User: The target is a nucleotidyltransferase domain-containing protein from Bacteroidota: MNIVETVKKEINKISANNDVILFGSRARGDHKRESDWDFLILLGKDAISKKEKKEIRERLYEIELATDQVISSIIHTKSEWEKRAVTPIYQIIKEQGFRA

The starting binder is a nanobody: EVQLLESGGGLVQPGGSLRLSCAASGRTFSDHSMGWFRQAPGKGREFVATIRSFRGATYYGDSVKGRFTISRDNSKNTAYLQMNSLRAEDTAVYYCAADDKDGDGSSNDYLYVYWGQGTQVTVSS

Predicted complex (target, then binder):
């Protein structure tokens, strides 16, 4: 199972206007077998409800169960993410991120 | 706006057990994933364990798997780390951490926004 493709497909079912960005050791290529799969998930909408975040988390959890992998995520709107441009995490993802 | 305070550190013999607590302030404790990290002298910070806000799912660093258990009690705004079968190499300052509510827990320390001041655990005969 290709985790990156599977995550993108599941997010597409929730919101067609999205970015799914892999970061961390899996994006850099220096990961270990047990390393997390770290994703930034950006939705092209004004706001994301708690219910919507839970739905995304549930779909990712099902992938974890199917693959025996750990999937970690950060979820924002695209506009909220741009407001975080001064943060270290924004710069880390800009430098190493891989768009699905 | 989340403040974290660790407690329960101390001196313990090899093979012993110790339980750390992390008391959190704030109304949104249940929205945050909680993690434990540790730092031994002269070493970098090492991931120990995380417990997610979502489903209470847990995962552990390889060096502690099977010996340590992370848990949380949302009604008490507290996370716990039960440490069993302690070894000398477990000696470190242990830090409690919480991510942003937009996160989902991680082994990467740079994803955690709120940090406690640390509690010392020393495993020595």
């Amino acid at each position: 199972m290709n985790i990156v493709e599977t995550v993108k497909k599941e997010i597409n079912k929730i919101s067609a206007n999205n970015d799914v960005i892999l970061f961390g050791s899996r994006a850099r290529g220096d990961h270990k077998r047990e390393s997390d799969w770290d994703f930034l998930i950006l939705l092209g909408k004004d706001a994301i409800s708690k219910k919507e975040k839970k739905e995304i988390r549930e779909r990712l959890y099902e992938i974890e169960l199917a693959t025996d992998q750990v999937i970690s995520s950060i979820i924002h709107t695209k506009s909220e993410w741009e407001k975080r441009a001064v943060t270290p995490i924004y710069q880390i993802i800009k430098e190493q991120g891989f768009r699905a | 706006e989340v403040q974290l305070l660790e407690s329960g550190g101390g001196l313990v013999q090899p093979g012993g057990s110790l339980r750390l607590s992390c008391a959190a302030s704030g109304r949104t404790f249940s929205d945050h994933s909680m993690g434990w990290f540790r730092q031994a002298p002269g070493k970098g910070r090492e991931f120990v364990a995380t417990i997610r806000s979502f489903r209470g799912a847990t995962y552990y660093g390889d060096s502690v798997k099977g010996r340590f258990t992370i848990s949380r009690d949302n009604s008490k705004n507290t996370a716990y780390l039960q440490m069993n079968s302690l070894r000398a190499e477990d000696t470190a300052v242990y830090y409690c951490a919480a991510d942003d509510k937009d996160g989902d827990g991680s082994s990467n320390d740079y994803l955690y926004v709120y940090w406690g001041q640390g509690t010392q655990v020393t495993v020595s005969s």

Where do they meet?

Advisor: The site spans target helices carrying R57, E58, Y61 and I89, strands carrying D38 and V70 to H76, and loop residues including F23 and D36. The binder engages it mainly through CDR2 and CDR3, numbered here sequentially rather than by an antibody scheme. All structures and binding outcomes come from prediction, not measurement.

User: Binder D104, in CDR3, forms a salt bridge with target R57 and a backbone hydrogen bond with S73. What does D to L at position 104 do?

Advisor: Computed binding goes down. Leucine keeps the backbone bond and touches target R57, L60 and S72, but the salt bridge and nearby backbone bonds disappear. Its bulk may disturb the loop.

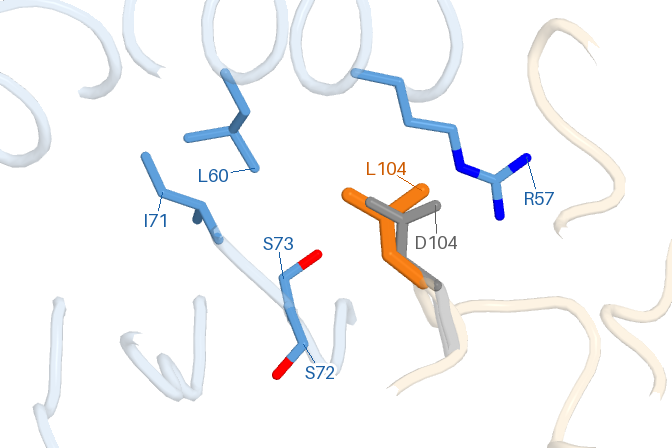
D to L at position 104 near target R57, L60 and S73, with the old side chain gray, the new one orange and target residues blue. Dashes in these pictures mark polar contacts in a single prediction; only those that persist from model to model count as bonds in the text.

User: Binder R52, in CDR2, pairs with target E64 and bonds to I71's backbone. What about R to Y at position 52 with D to E at position 104?

Advisor: This variant underperforms in silico. Y52 keeps the I71 bond but loses the salt bridge. E104 still pairs with R57, yet binder G103 and G105 lose backbone bonds. Either substitution could be responsible.

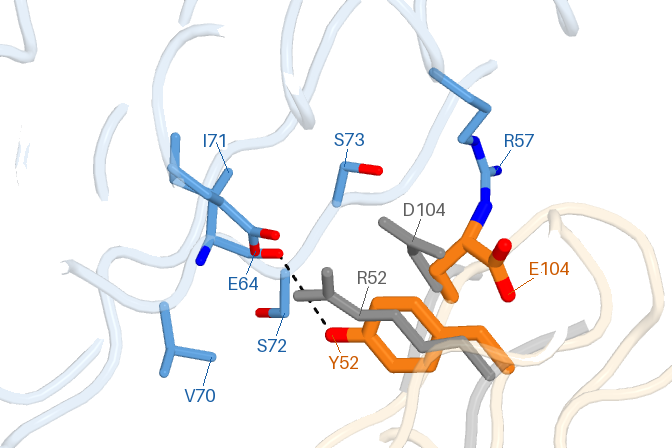
R to Y at position 52 and D to E at position 104, near target R57, E64 and I71.

User: And D to Y at position 104, beside target R57?

Advisor: The modelled interaction gets weaker. Tyrosine lies against R57 and S73 without a salt bridge, so added bulk seems a poor trade here.

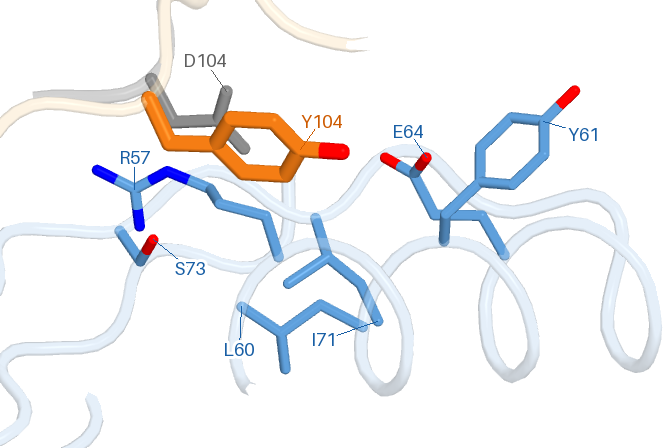
D to Y at position 104, near target R57, Y61 and S73.

User: Binder K101, in CDR3, only grazes target K53. What follows from K to E at position 101?

Advisor: It is predicted to be harmless, with no real gain, so the starting design stays. Binder D102 adds a bond to target H76, but E101 remains peripheral, probably too distant for its charge to matter.

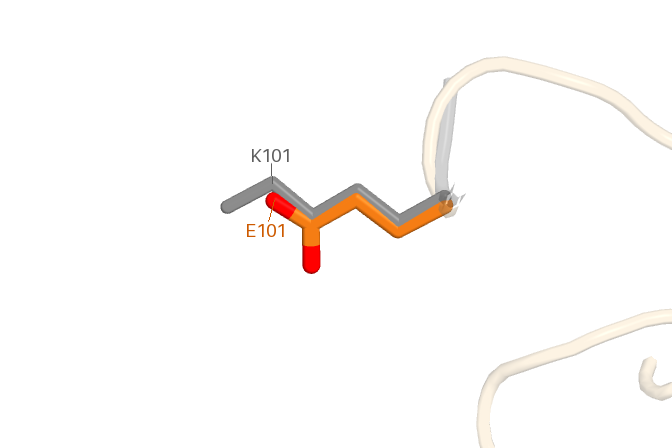
K to E at position 101, with no target residue near enough to draw.

User: Binder S106 hydrogen-bonds to target D36. How does S to D at position 106 fare?

Advisor: Predicted affinity decreases sharply. Aspartate bonds to target S72 but sits close to D36 and D38, where like charges probably repel.

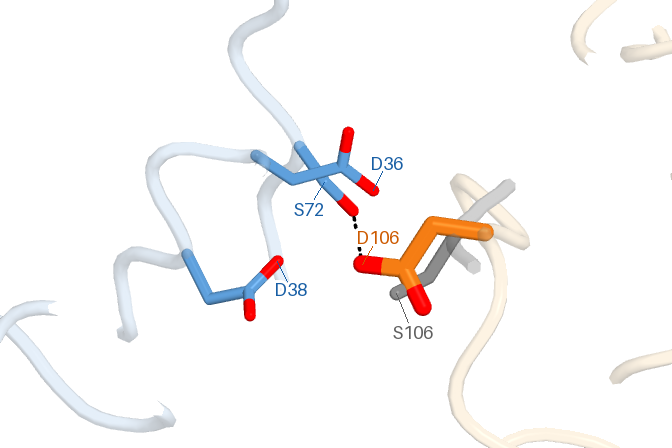
S to D at position 106, near target D36, D38 and S72.

User: Binder R55 pairs with target E58 and rests on Y61, while binder Y110 contacts F23, I89 and I92. What about R to F at position 55 with Y to D at position 110?

Advisor: Together they are predicted to be harmful. F55 touches E58 and Y61 without the salt bridge, and D110 reaches only I92. Either loss might matter.

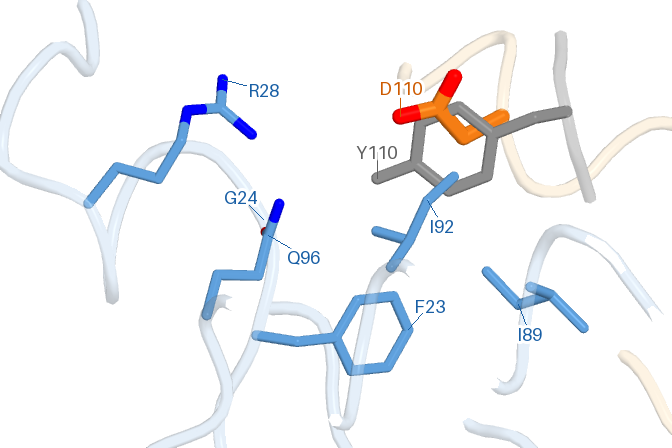
Y to D at position 110, near target F23, I89 and I92.

User: In CDR2, F54 lies against target R57, E58 and Y61, and Y59 against V70. What happens with F to S at position 54 and Y to G at position 59?

Advisor: Computed binding goes down steeply, and the binder cannot be placed reliably. Removing both rings plausibly strips away too much packing.

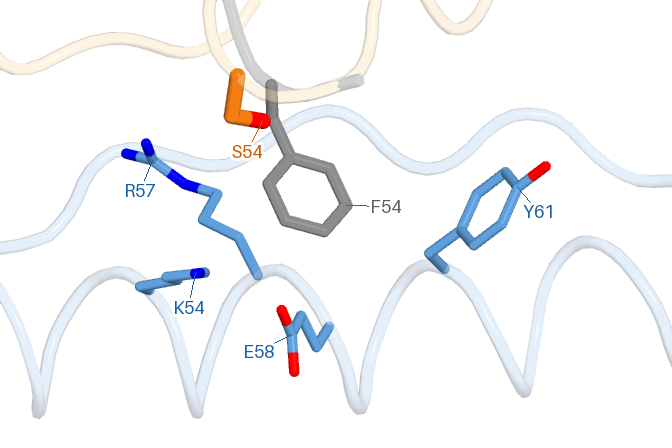
F to S at position 54, near target R57, E58 and Y61.

User: Binder L111, in CDR3, touches target F23 and I89. What about L to F at position 111?

Advisor: It outperforms the start in silico and becomes the best design so far. The ring leaves I89 and contacts F23, D38, S72, S73 and I74, while binder R52 gains a bond to S72. A fuller fit against the strands likely outweighs some contacts lost by binder D102.

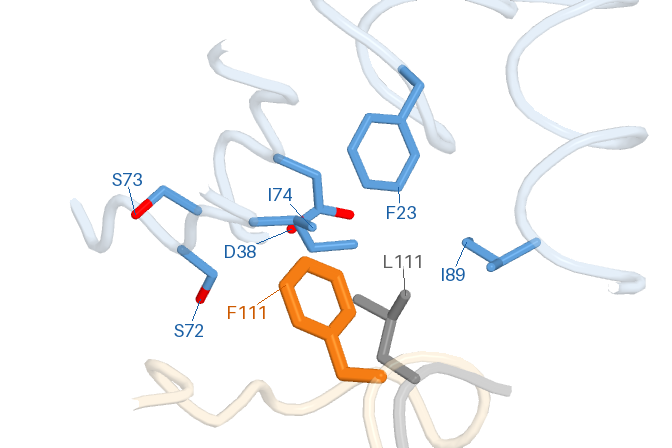
L to F at position 111, near target F23, D38 and S72 to I74.

User: With that ring between target F23 and the strands, what does F to S at position 111 do?

Advisor: The modelled interaction gets much weaker. Serine makes no lasting contact, and although binder D102 regains some, the ring's packing appears far more valuable.

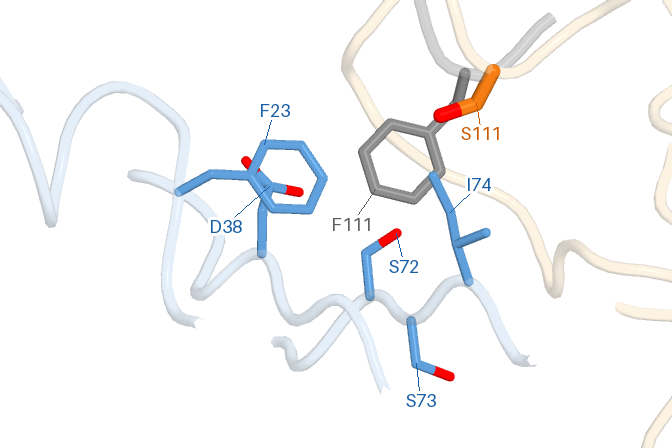
F to S at position 111, near target F23, D38 and I74.

User: Binder Y110 now also bonds to target D38, which F111 touches. What about Y to D at position 110 with F to Y at position 111?

Advisor: Predicted affinity decreases. D110 retains only I92, while Y111 keeps the ring's contacts and bonds to D38 and S72's backbone. Burying a hydroxyl may be costly, but the substitutions' effects cannot be separated.

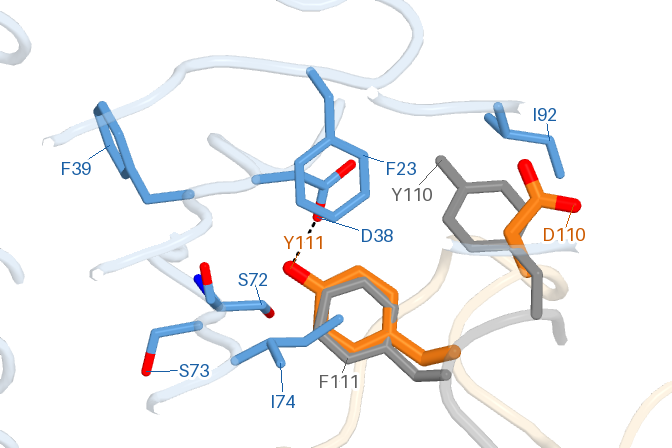
Y to D at position 110 and F to Y at position 111, near target F23, D38 and I92.

User: Binder D104 currently pairs with target R57 and bonds to S73. How about D to S at position 104?

Advisor: This is predicted to be helpful, and it joins F111 in the best design so far. Serine still touches R57 and bonds to S73's backbone, while binder D102 recovers contacts with K53, I75 and H76. Given the larger residues tried earlier, small size may matter more than charge.

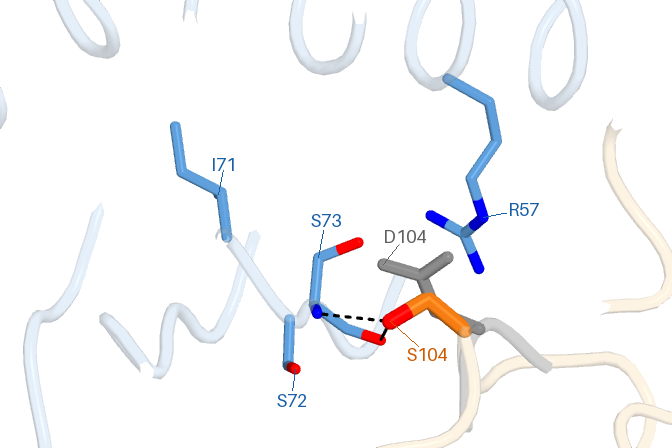
D to S at position 104, near target R57, S72 and S73.

User: Binder S107 bonds to target D36 through side chain and backbone, and Y110 contacts F23, D38, I89 and I92. What about S to G at position 107 with Y to D at position 110?

Advisor: Computed binding goes up, and both carry forward into the best design so far. G107 keeps the backbone bond, D110 touches only I92, and binder Y59 and S106 gain contacts with E64 and S72, respectively. Glycine might let the loop settle, but the contacts don't clearly explain the gain, and neither substitution is tested alone.

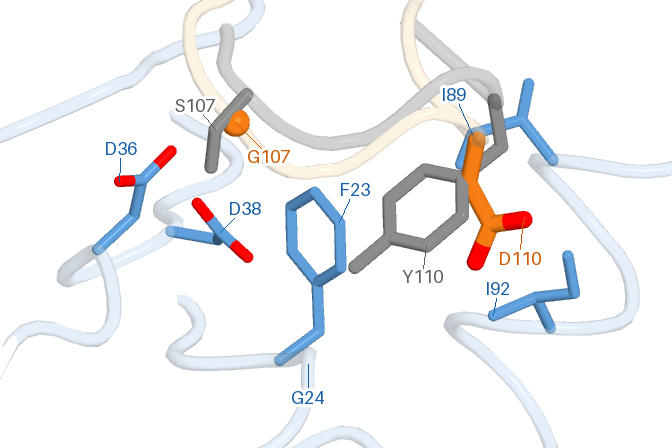
S to G at position 107 and Y to D at position 110, near target D36, D38 and I92.

User: Binder F54 rests on the R57 helix and F111 beside target F23. What about F to Q at position 54 with F to N at position 111?

Advisor: The pair badly underperforms in silico, leaving no trustworthy binding geometry. Polar amides probably cannot replace the packing of these rings.

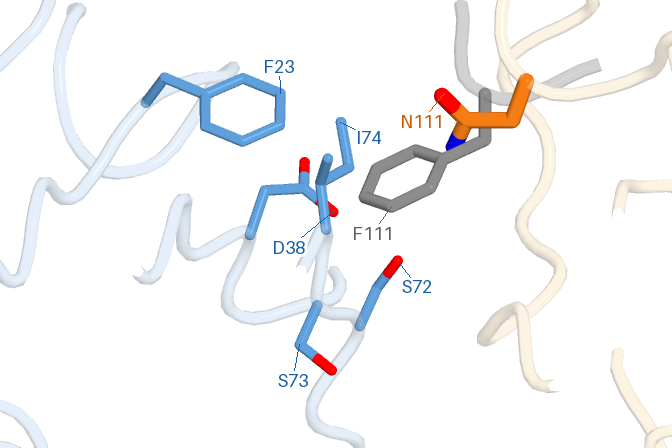
F to N at position 111, near target F23, D38 and I74.

User: Binder N108 touches and hydrogen-bonds to target D38. What does N to Y at position 108 do?

Advisor: It is predicted to be very harmful, and the binder's placement becomes uncertain. Tyrosine may be too large for this polar spot.

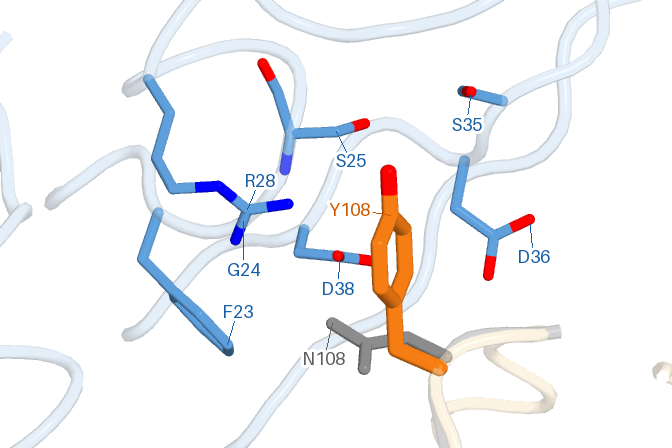
N to Y at position 108, overlaid on the earlier design's pose near target G24, D36 and D38.

User: What about F to L at position 54, against target R57, E58 and Y61?

Advisor: Predicted affinity is about unchanged, so F54 stays. Leucine keeps those contacts and adds K54, suggesting that hydrophobic bulk suffices without a ring.

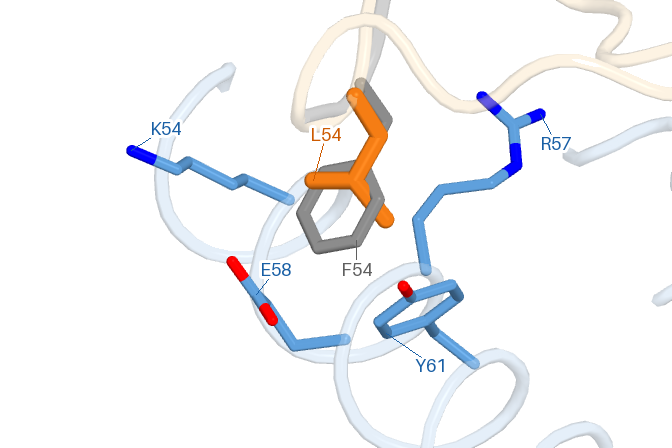
F to L at position 54, near target K54, R57, E58 and Y61.

User: Binder R52 engages target E64, I71 and S72, and F111 meets F23 and the strands. What about R to V at position 52 with F to N at position 111?

Advisor: The modelled interaction gets far weaker, with no dependable pose. Valine cannot form arginine's salt bridge, though losing the ring could suffice to explain this.

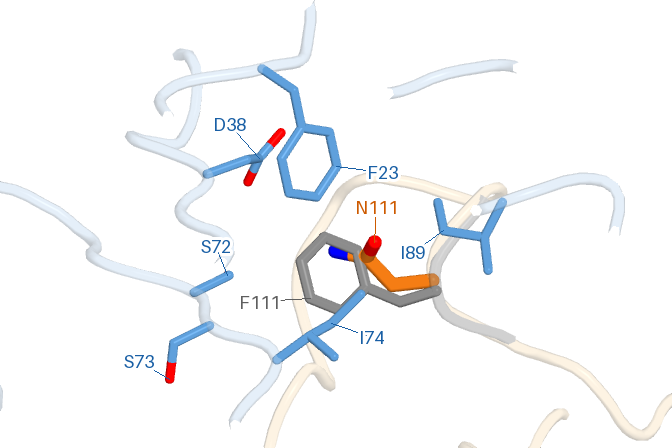
F to N at position 111, overlaid on the earlier design's pose near target F23, D38 and I74.

User: At those same contacts, what about R to H at position 52 with F to N at position 111?

Advisor: Computed binding again goes down heavily, and the arrangement is unresolved. The shared N111 is a likely cause, so this says little about histidine.

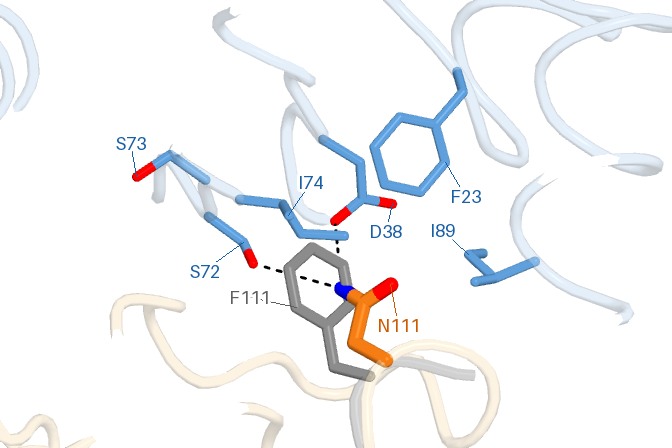
F to N at position 111, near target F23, S72 and I74.

User: Binder Y59 now bonds to target E64 and touches V70, while F54 meets R57, E58 and Y61. What about F to L at position 54 with Y to S at position 59?

Advisor: Predicted affinity decreases greatly. L54 loses Y61, and S59 only brushes V70. Since L54 alone is tolerated, losing Y59's ring and hydrogen bond is the likely cause.

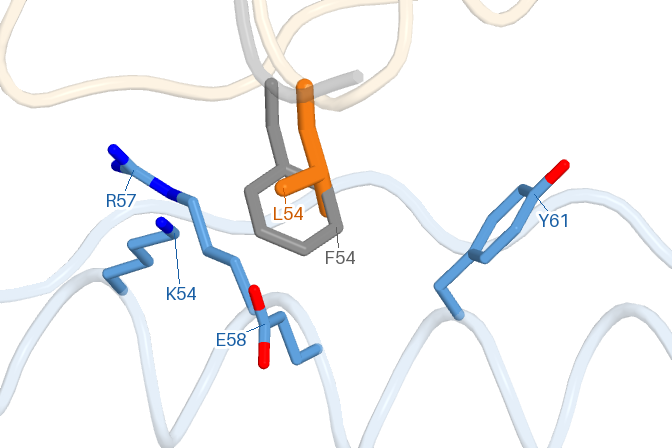
F to L at position 54, near target R57, E58 and Y61.

User: Which design is best overall?

Advisor: The one carrying S104, G107, D110 and F111. It far outperforms the start in silico, with a confidently modelled interface: EVQLLESGGGLVQPGGSLRLSCAASGRTFSDHSMGWFRQAPGKGREFVATIRSFRGATYYGDSVKGRFTISRDNSKNTAYLQMNSLRAEDTAVYYCAADDKDGSGSGNDDFYVYWGQGTQVTVSS

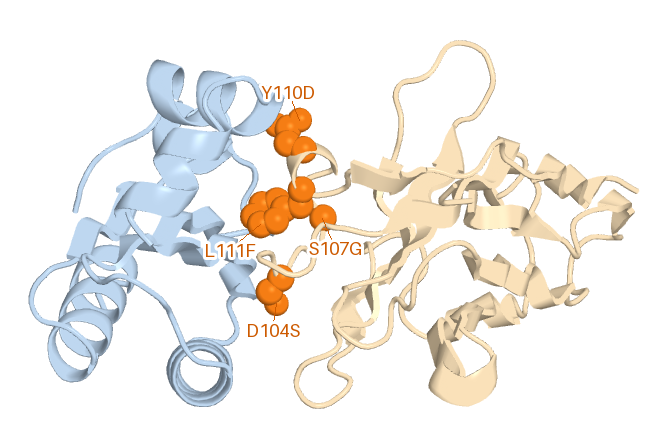
The final complex, with the target pale blue, the binder pale orange and the changed side chains as orange spheres.

User: What does this target want from a binder?

Advisor: In CDR3, the predictions favor phenylalanine at 111 against target F23 and the strands, a small residue at 104 beside R57, and compact, neutral polar residues at 106 and 108 near D36 and D38. G107 and D110 are supported only as a pair. Binder D102 pairs with target K53 and R84, but is never varied.

In CDR2, they favor phenylalanine or leucine at 54 against the helix and tyrosine at 59 by E64 and V70. R52 and R55 complement target E64 and E58, though neither is changed alone.

They disfavor negative charge at 106, bulk at 104 or 108, and small polar replacements at 59 or 111.